Engineering a nanobody against Mini-ribonuclease 3

The target is bacterial Mini-ribonuclease 3: MQTLTEKQVNAYSPLALAFLGDSVYECMMRSRILGSANMPNAKLHNLTIRRVCAEYQSAAVDVILPMLTEQEQTVLRRGRNATGNTVPKHADVQTYRRATALECLFGYLHLLGRQDRLEELFAPIWNMELPTEE

The starting binder is a nanobody, numbered sequentially along its chain: EVQLVESGGGLVQPGGSLTLSCAASGFTFSDYAMAWYRQAPGKKRELVAGISSLGYKFYMDSVKGRFTISRDNAKNSVYLQMNSLRAEDTAVYYCAALDFDGDQWQYWGQGTLVTVSS

Predicted structure:
């Protein structure tokens, strides 16, 4: 897909942007995982799942929030709000909305051709420290 | 009403250590990401470290390996262990609760001063 103008990208619904952004984020994550280790395919898949799950993406929103421009924050909120207004503090619902928000932003930046910005935001997401299980 | 109260700031020599604490009240602490920001004189407030409600941690590059963020949900508290302090770490440090999910963006504490000087 060719790079679109800001007006063209903003004409897409937030859920359409998140649809694309889901694949953009996963591609970037899989590329980092593959680049970090040559290992059996089952292990690559297991590592991928832990870093593409909604919980990881929800935490990623908090990581990048201070880095975002006002326009990027607006896009992020559009993705969050696209799933409707439900109980805001229910963990599963909040996690889903935050993950969708991240995907919306990634789809938006991808269609604008802003791969440089995507990499800039992705670096700290990749570098998050996972919680201890204990 | 949301309250965030920082403590533990002070004067310390380069290479020294401090532990900052932030006690929170007025919200369900375990549901929120918490962060430390700092503001040096004449500078914009900047993120130092954060910890998600699920325990994912993140740090600015200049403090990674020297600072450790942690939280204790039973005590409604977040901590910042600062080691190998440098003069450029001198700033007012602010605790924040990150409220992306609500209508308000952030809640802030009043700050605690950390001075790193000989």
């Amino acid at each position: 897909m060719q790079t679109l103008t800001e007006k063209q990208v903003n004409a897409y619904s937030p859920l359409a942007l998140a649809f694309l952004g889901d694949s953009v984020y996963e591609c970037m994550m899989r590329s980092r995982i593959l680049g970090s280790a040559n290992m059996p395919n089952a292990k690559l898949h297991n590592l991928t799942i832990r870093r593409v799950c909604a919980e990881y993406q929800s935490a990623a929103v908090d990581v990048i929030l201070p880095m975002l421009t006002e326009q990027e924050q607006t896009v992020l909120r559009r993705g969050r709000n696209a799933t409707g207004n439900t109980v805001p503090k229910h963990a599963d619902v909040q996690t889903y909305r935050r993950a969708t928000a991240l995907e919306c932003l990634f789809g938006y930046l991808h269609l604008l051709g802003r791969q440089d910005r995507l990499e800039e935001l992705f670096a700290p997401i990749w570098n998050m420290e996972l919680p201890t299980e204990e | 009403e949301v309250q965030l109260v920082e403590s533990g700031g002070g004067l310390v020599q380069p290479g020294g250590s401090l532990t900052l604490s932030c006690a929170a009240s007025g919200f369900t602490f375990s549901d929120y990401a918490m962060a430390w920001y700092r503001q040096a004189p004449g500078k914009k407030r900047e993120l130092v470290a954060g910890i998600s409600s699920l325990g994912y941690k993140f740090y600015m590059d200049s403090v990674k390996g020297r600072f450790t963020i942690s939280r204790d949900n039973a005590k409604n508290s977040v901590y910042l262990q600062m080691n190998s302090l440098r003069a450029e770490d001198t700033a007012v440090y602010y605790c924040a609760a990150l409220d992306f999910d609500g209508d308000q963006w952030q809640y802030w504490g009043q700050g605690t001063l950390v001075t790193v000087s000989s």

The site is largely helical. The binder's CDR2 loop lies across target E55, Y56, A59 and V63 and the loop from M128 to P131. Its CDR3 reaches a hydrophobic patch of target V61, L65 and L76, along with the polar group R80, K89, Q94 and R98. All structures and effects on binding are computed rather than measured.

The first candidate carries D101→W + G102→W + Q106→L. Binder D101 touches target Q94 and forms a salt bridge with R98, G102 makes a backbone hydrogen bond to R80, and Q106 has no steady partner. With these changes, affinity for the target will probably increase. W101 spreads over target R80, V87, P88, Q94, R97 and R98, while W102 and L106 only graze the surface. The broad ring at 101 is a plausible cause, though its effect is not isolated. This candidate becomes the current lead.

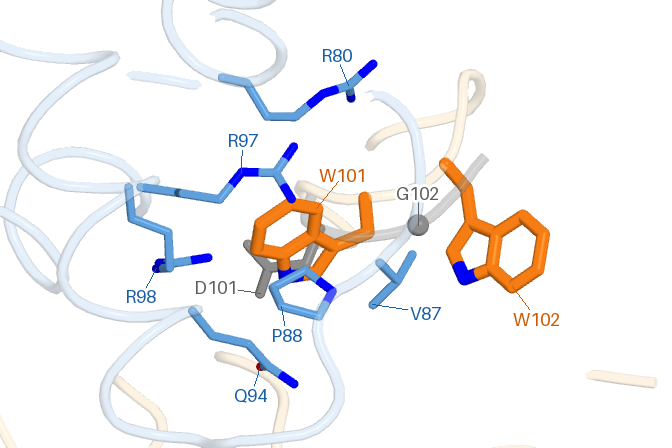
D101→W + G102→W, with old side chains gray, new ones orange, and target residues, including R80, P88 and R98, blue. Only one of the repeated predictions is pictured each time, with dashes for its possible hydrogen bonds; the discussion ignores those that don't recur across predictions.

Next comes A33→R + G55→F + W101→L + D103→E. Besides the W101 contacts, binder A33 touches target D62, G55 grazes E129 and P131, and D103 makes a backbone hydrogen bond to R77. Once these changes are introduced, the predicted interaction weakens greatly. No reliable arrangement of the complex emerges, so contacts cannot explain the loss.

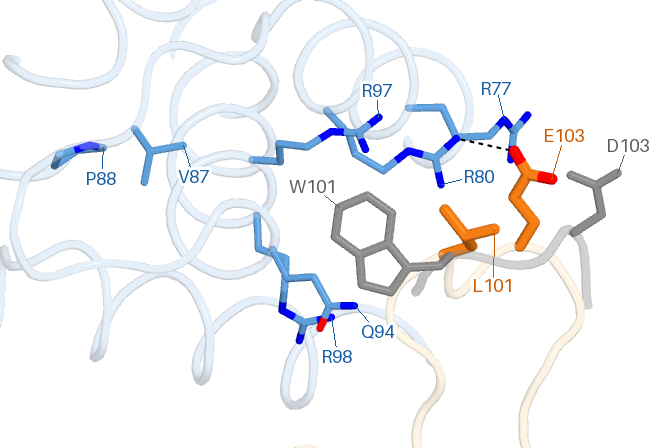
W101→L + D103→E near target R77, R80 and R98.

In L54→D + G55→M + F100→E, binder L54 starts against target E55, and G55 near P131. F100 rests on target V61, L76, R80, R98 and A101, with a backbone hydrogen bond to R80. For this variant, predicted affinity declines sharply. M55 reaches target P131, but D54 and E100 make only glancing contact. Charged carboxylates probably suit neither the hydrophobic patch nor the neighborhood of the target's acidic E55.

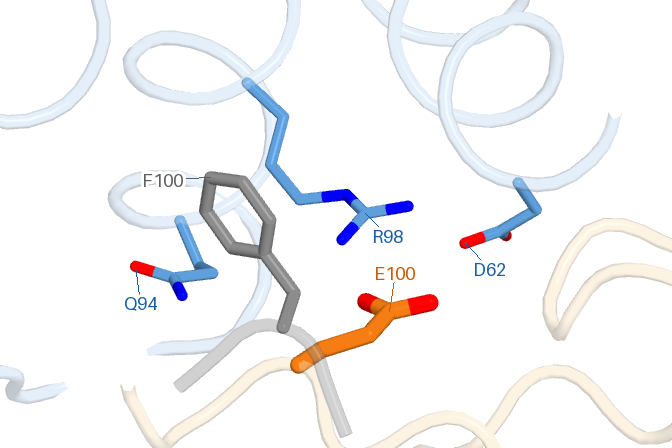
F100→E near target D62, Q94 and R98, with the old binder laid onto the new pose.

The changes G55→I + K57→Y + Y59→A all face target E129, which binder G55 grazes, K57 bonds backbone to backbone, and Y59 leans against. Bearing them, the binder is expected to bind much less strongly. Y57 keeps the backbone bond and I55 meets target P131, but A59 loses contact, and binder L54 and Y56 leave target E55. Added bulk at 55 or the missing ring at 59 may shift CDR2.

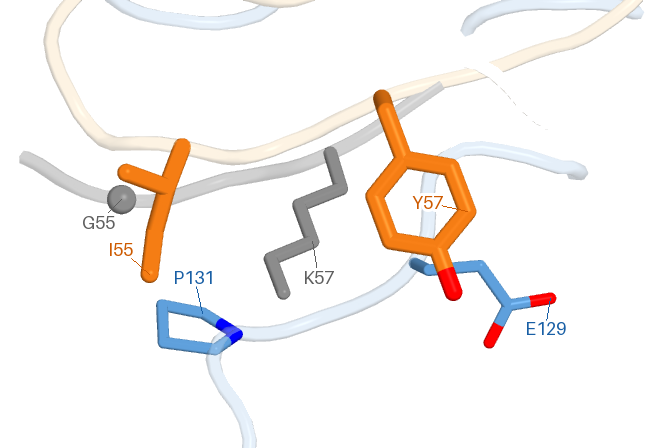
K57→Y + G55→I beside target E129 and P131.

The candidate L54→G + F100→D + W101→G alters binder residues resting on target E55, the hydrophobic patch and the surface around P88, respectively. After these changes, the modelled binder holds on far more loosely than the current lead does. All three replacements merely brush the target, which suggests that too much packing surface is gone.

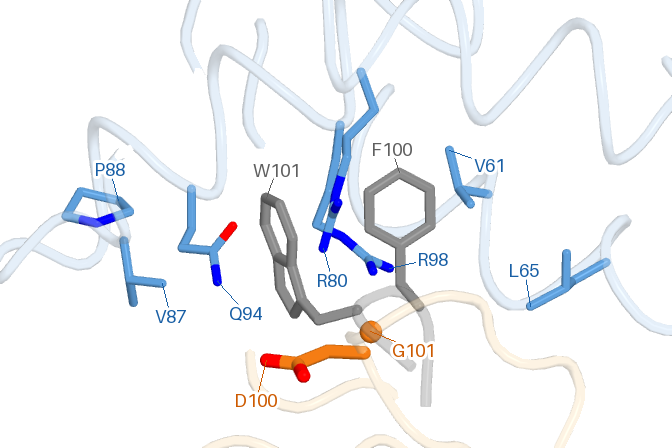
F100→D + W101→G near target V61, R80, P88 and R98.

Another candidate combines Y59→S + L98→D + F100→V + W105→Y. Binder Y59 touches target E129, L98 touches D62, F100 covers the patch, and W105 lies on L65, Q73, L76 and R77. With this combination, affinity will probably decrease steeply. The binder cannot be placed with confidence, so repulsion between its D98 and target D62 is only a conjecture.

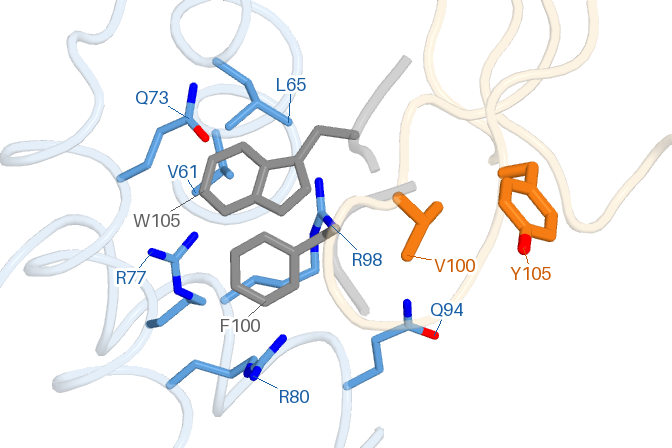
F100→V + W105→Y near target V61, L65, Q73 and R80.

The set A33→Y + Y56→I + W105→H replaces binder A33 at target D62, W105 at L65, and the binder's Y56, which spans target E55, Y56, A59, L130 and P131. Once it is introduced, the computed interaction weakens severely. Y33 adds target V63, but I56 reaches only target Y56, A59 and M128, and H105 finds no lasting partner. Losing the large aromatic faces probably outweighs the gain.

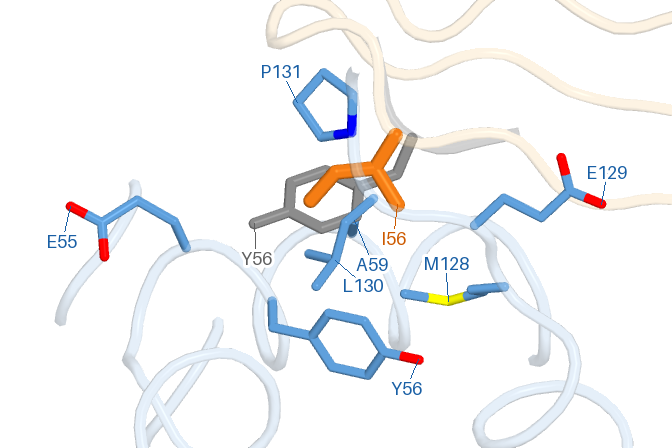
Binder Y56→I among target E55, Y56, A59, M128 and P131.

In K57→I + F58→L + L106→V, binder K57 supplies the backbone bond to target E129, F58 touches V63, and L106 skims P66. For this variant, predicted affinity holds about steady, and the current lead stays. I57 preserves the bond, L58 meets target V63, N127 and M128, and V106 settles on P66. The tolerance probably arises because a backbone bond needs no particular side chain and the other replacements remain hydrophobic.

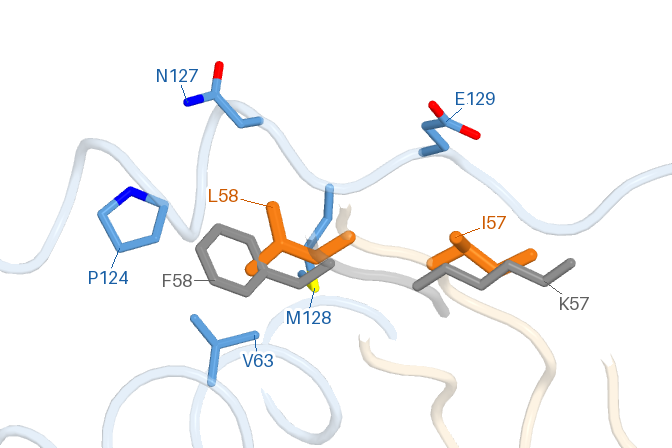
F58→L + K57→I beside target V63, N127, M128 and E129.

The next candidate is L54→F + D99→N + W101→D + W102→G. Binder L54 touches target E55, D99 has no regular partner, W101 covers the surface around P88, and W102 grazes R80. Bearing these changes, the binder is predicted to bind less strongly. F54 adds target T95 and D101 forms a salt bridge with R80, but these apparently fail to replace the tryptophan's broad contact.

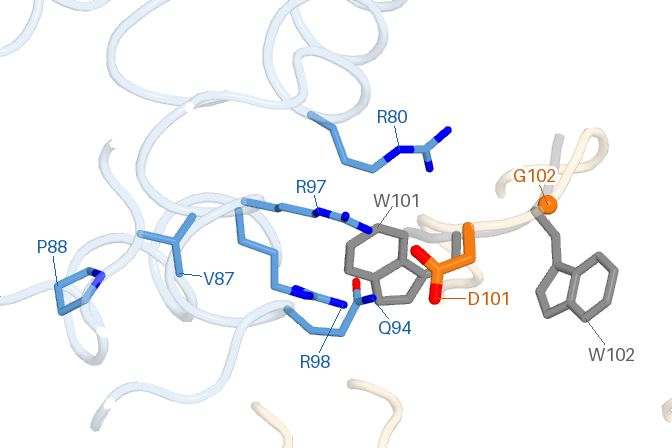
W101→D + W102→G near target R80, P88, Q94 and R98.

With G55→W + L98→V + W105→Y, the binder positions concerned lie near target P131, on D62, and across L65, Q73, L76 and R77, respectively. After these changes, the binder is expected to hold on more loosely than the current lead. V98 keeps target D62, but Y105 retains only Q73, and binder F100 slips off V61 and L76. Poorer coverage of the hydrophobic patch is a likely reason.

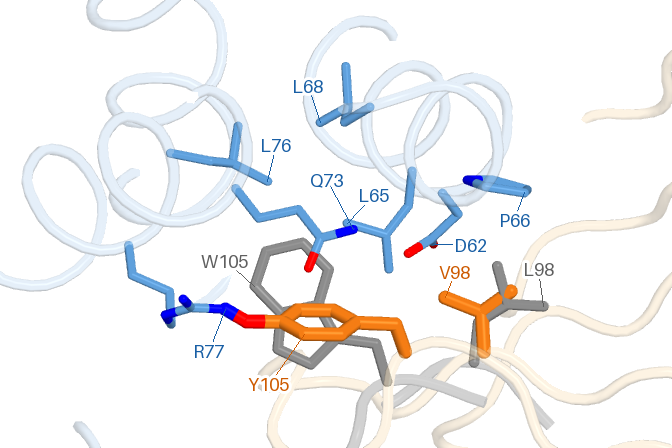
W105→Y + L98→V near target D62, L65, Q73 and L76.

Consider now F58→Y + Y59→D + F100→L + L106→F, where the old binder residues meet target V63, E129, the patch and, lightly, P66. In this event, affinity will probably decrease greatly. Y58 adds target M128 and F106 rests on P66, but L100 keeps only V61 and the backbone bond to R80. Binder D59 loses contact, perhaps repelled by target E129, so both charge and reduced packing may contribute.

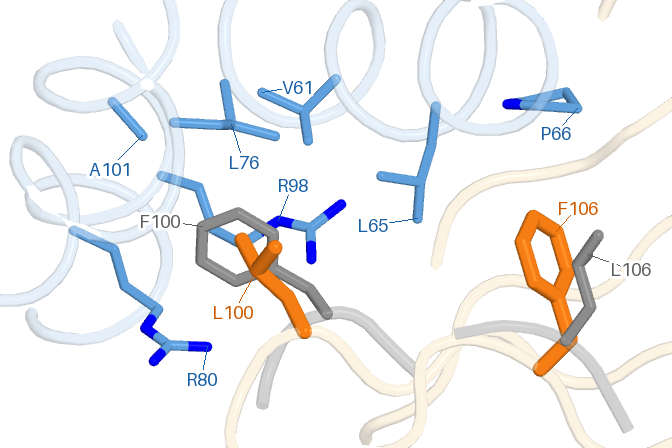
F100→L + L106→F near target V61, P66, L76 and R80.

The candidate F58→Y + F100→D + W101→D + W105→F alters the binder's contact with target V63 and the CDR3 rings covering V61, P88 and L65. Once these changes are introduced, the predicted interaction weakens. D100 forms a salt bridge with target R98, D101 makes a backbone bond to R80, and F105 keeps only L65. Binder W102 moves onto target V61, L76 and R80, which may partly offset the lost packing.

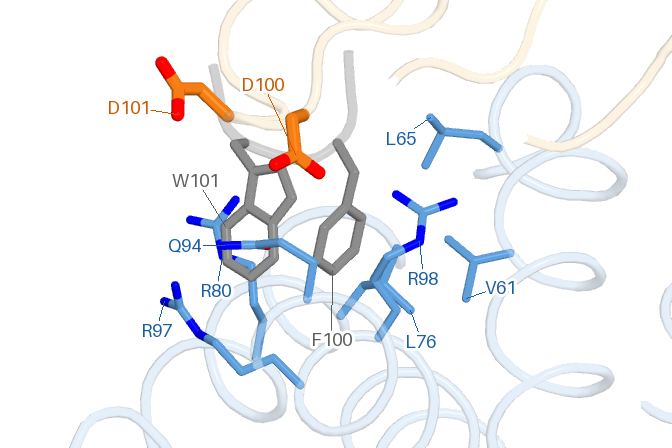
F100→D + W101→D near target V61, L76, R80 and R98.

In G55→V + Y59→K + W101→V, binder G55 and Y59 start beside target E129, while W101 covers R80, P88 and their neighbors. For this variant, computed affinity declines sharply. K59 gains a salt bridge with target E129, but V101 scarcely reaches the surface, and binder W105 leaves target L65, L76 and R77. The new charge pair seems unable to compensate for a loosened CDR3.

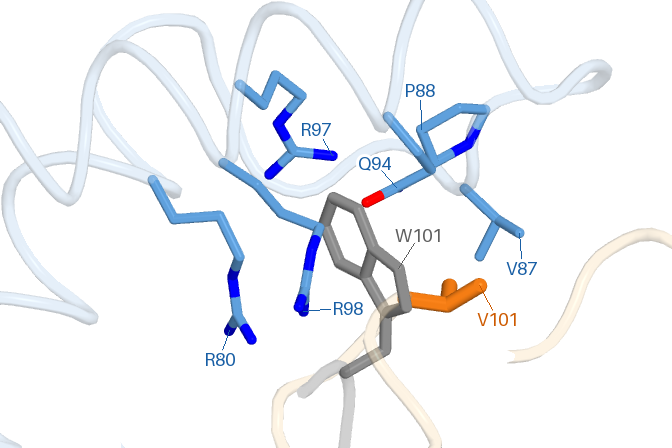
W101→V near target R80, V87, P88 and Q94.

The combination S52→A + F100→Q + W101→Y + W102→Q replaces binder S52 on target A59, F100 on the patch, W101 around P88, and W102 near R80. Bearing these changes, the binder is predicted to bind more strongly, and it becomes the current lead. Q100 lies against target Q94 and R98, and Y101 against K89 and Q94, while A52 and Q102 touch only lightly. Elsewhere, binder F58 gains target D62, K64 hydrogen bonds to the backbone of N127, and D103 takes over L65 from binder W105. A neutral amide and a tyrosine may suit the target's polar side, but the contacts shift widely and no single change can take the credit.

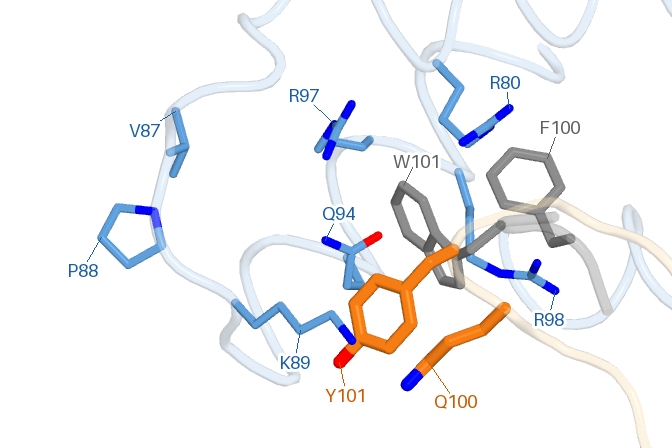
W101→Y + F100→Q near target R80, K89, Q94 and R98.

From this lead comes L54→V + Y56→F + Q100→N. Binder L54 touches target E55, binder Y56 spans E55, A59 and P131 among others, and Q100 meets Q94 and R98. After these changes, the modelled binder holds on far more loosely than the current lead. F56 keeps the tyrosine's contacts and adds target M128, but V54 leaves E55 and N100 hardly reaches its partners. The shorter side chains are plausible causes, although the missing hydroxyl may also matter.

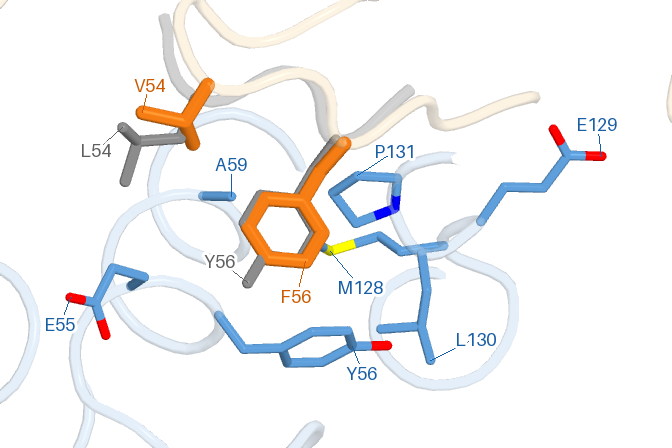
Binder Y56→F + L54→V near target E55, Y56, A59 and P131.

The best design overall is therefore the start with S52→A + F100→Q + D101→Y + G102→Q + Q106→L, and its predicted interface is moderately confident. Its sequence is: EVQLVESGGGLVQPGGSLTLSCAASGFTFSDYAMAWYRQAPGKKRELVAGIASLGYKFYMDSVKGRFTISRDNAKNSVYLQMNSLRAEDTAVYYCAALDQYQDQWLYWGQGTLVTVSS

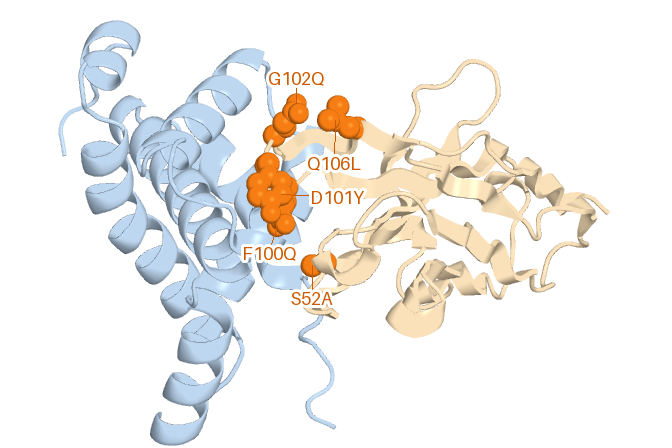
The final complex, with the target pale blue, the binder pale orange, and side chains that differ from the start as orange spheres.

Against this target, the predictions favor a CDR2 that keeps L54 on target E55, an aromatic Y56 between the target's helix and loop, and Y59 against target E129. Binder position 57 contributes through its backbone, and 58 accepts phenylalanine or leucine against target V63. In CDR3, they favor L98 on target D62 and a large aromatic residue at 101 near target Q94. Position 100 can offer phenylalanine to the hydrophobic patch or, alongside Y101, glutamine to target Q94 and R98. In the latter arrangement, binder D103 supplies salt bridges to target R80 and R98.

The predictions disfavor acidic or shorter side chains at binder position 100, nonaromatic ones at 101, and replacement of L54, G55, Y56, Y59, L98 or W105. Because every change comes in a group, these preferences are inferences, but no candidate that gives up an aromatic contact for a salt bridge at the same position improves predicted binding.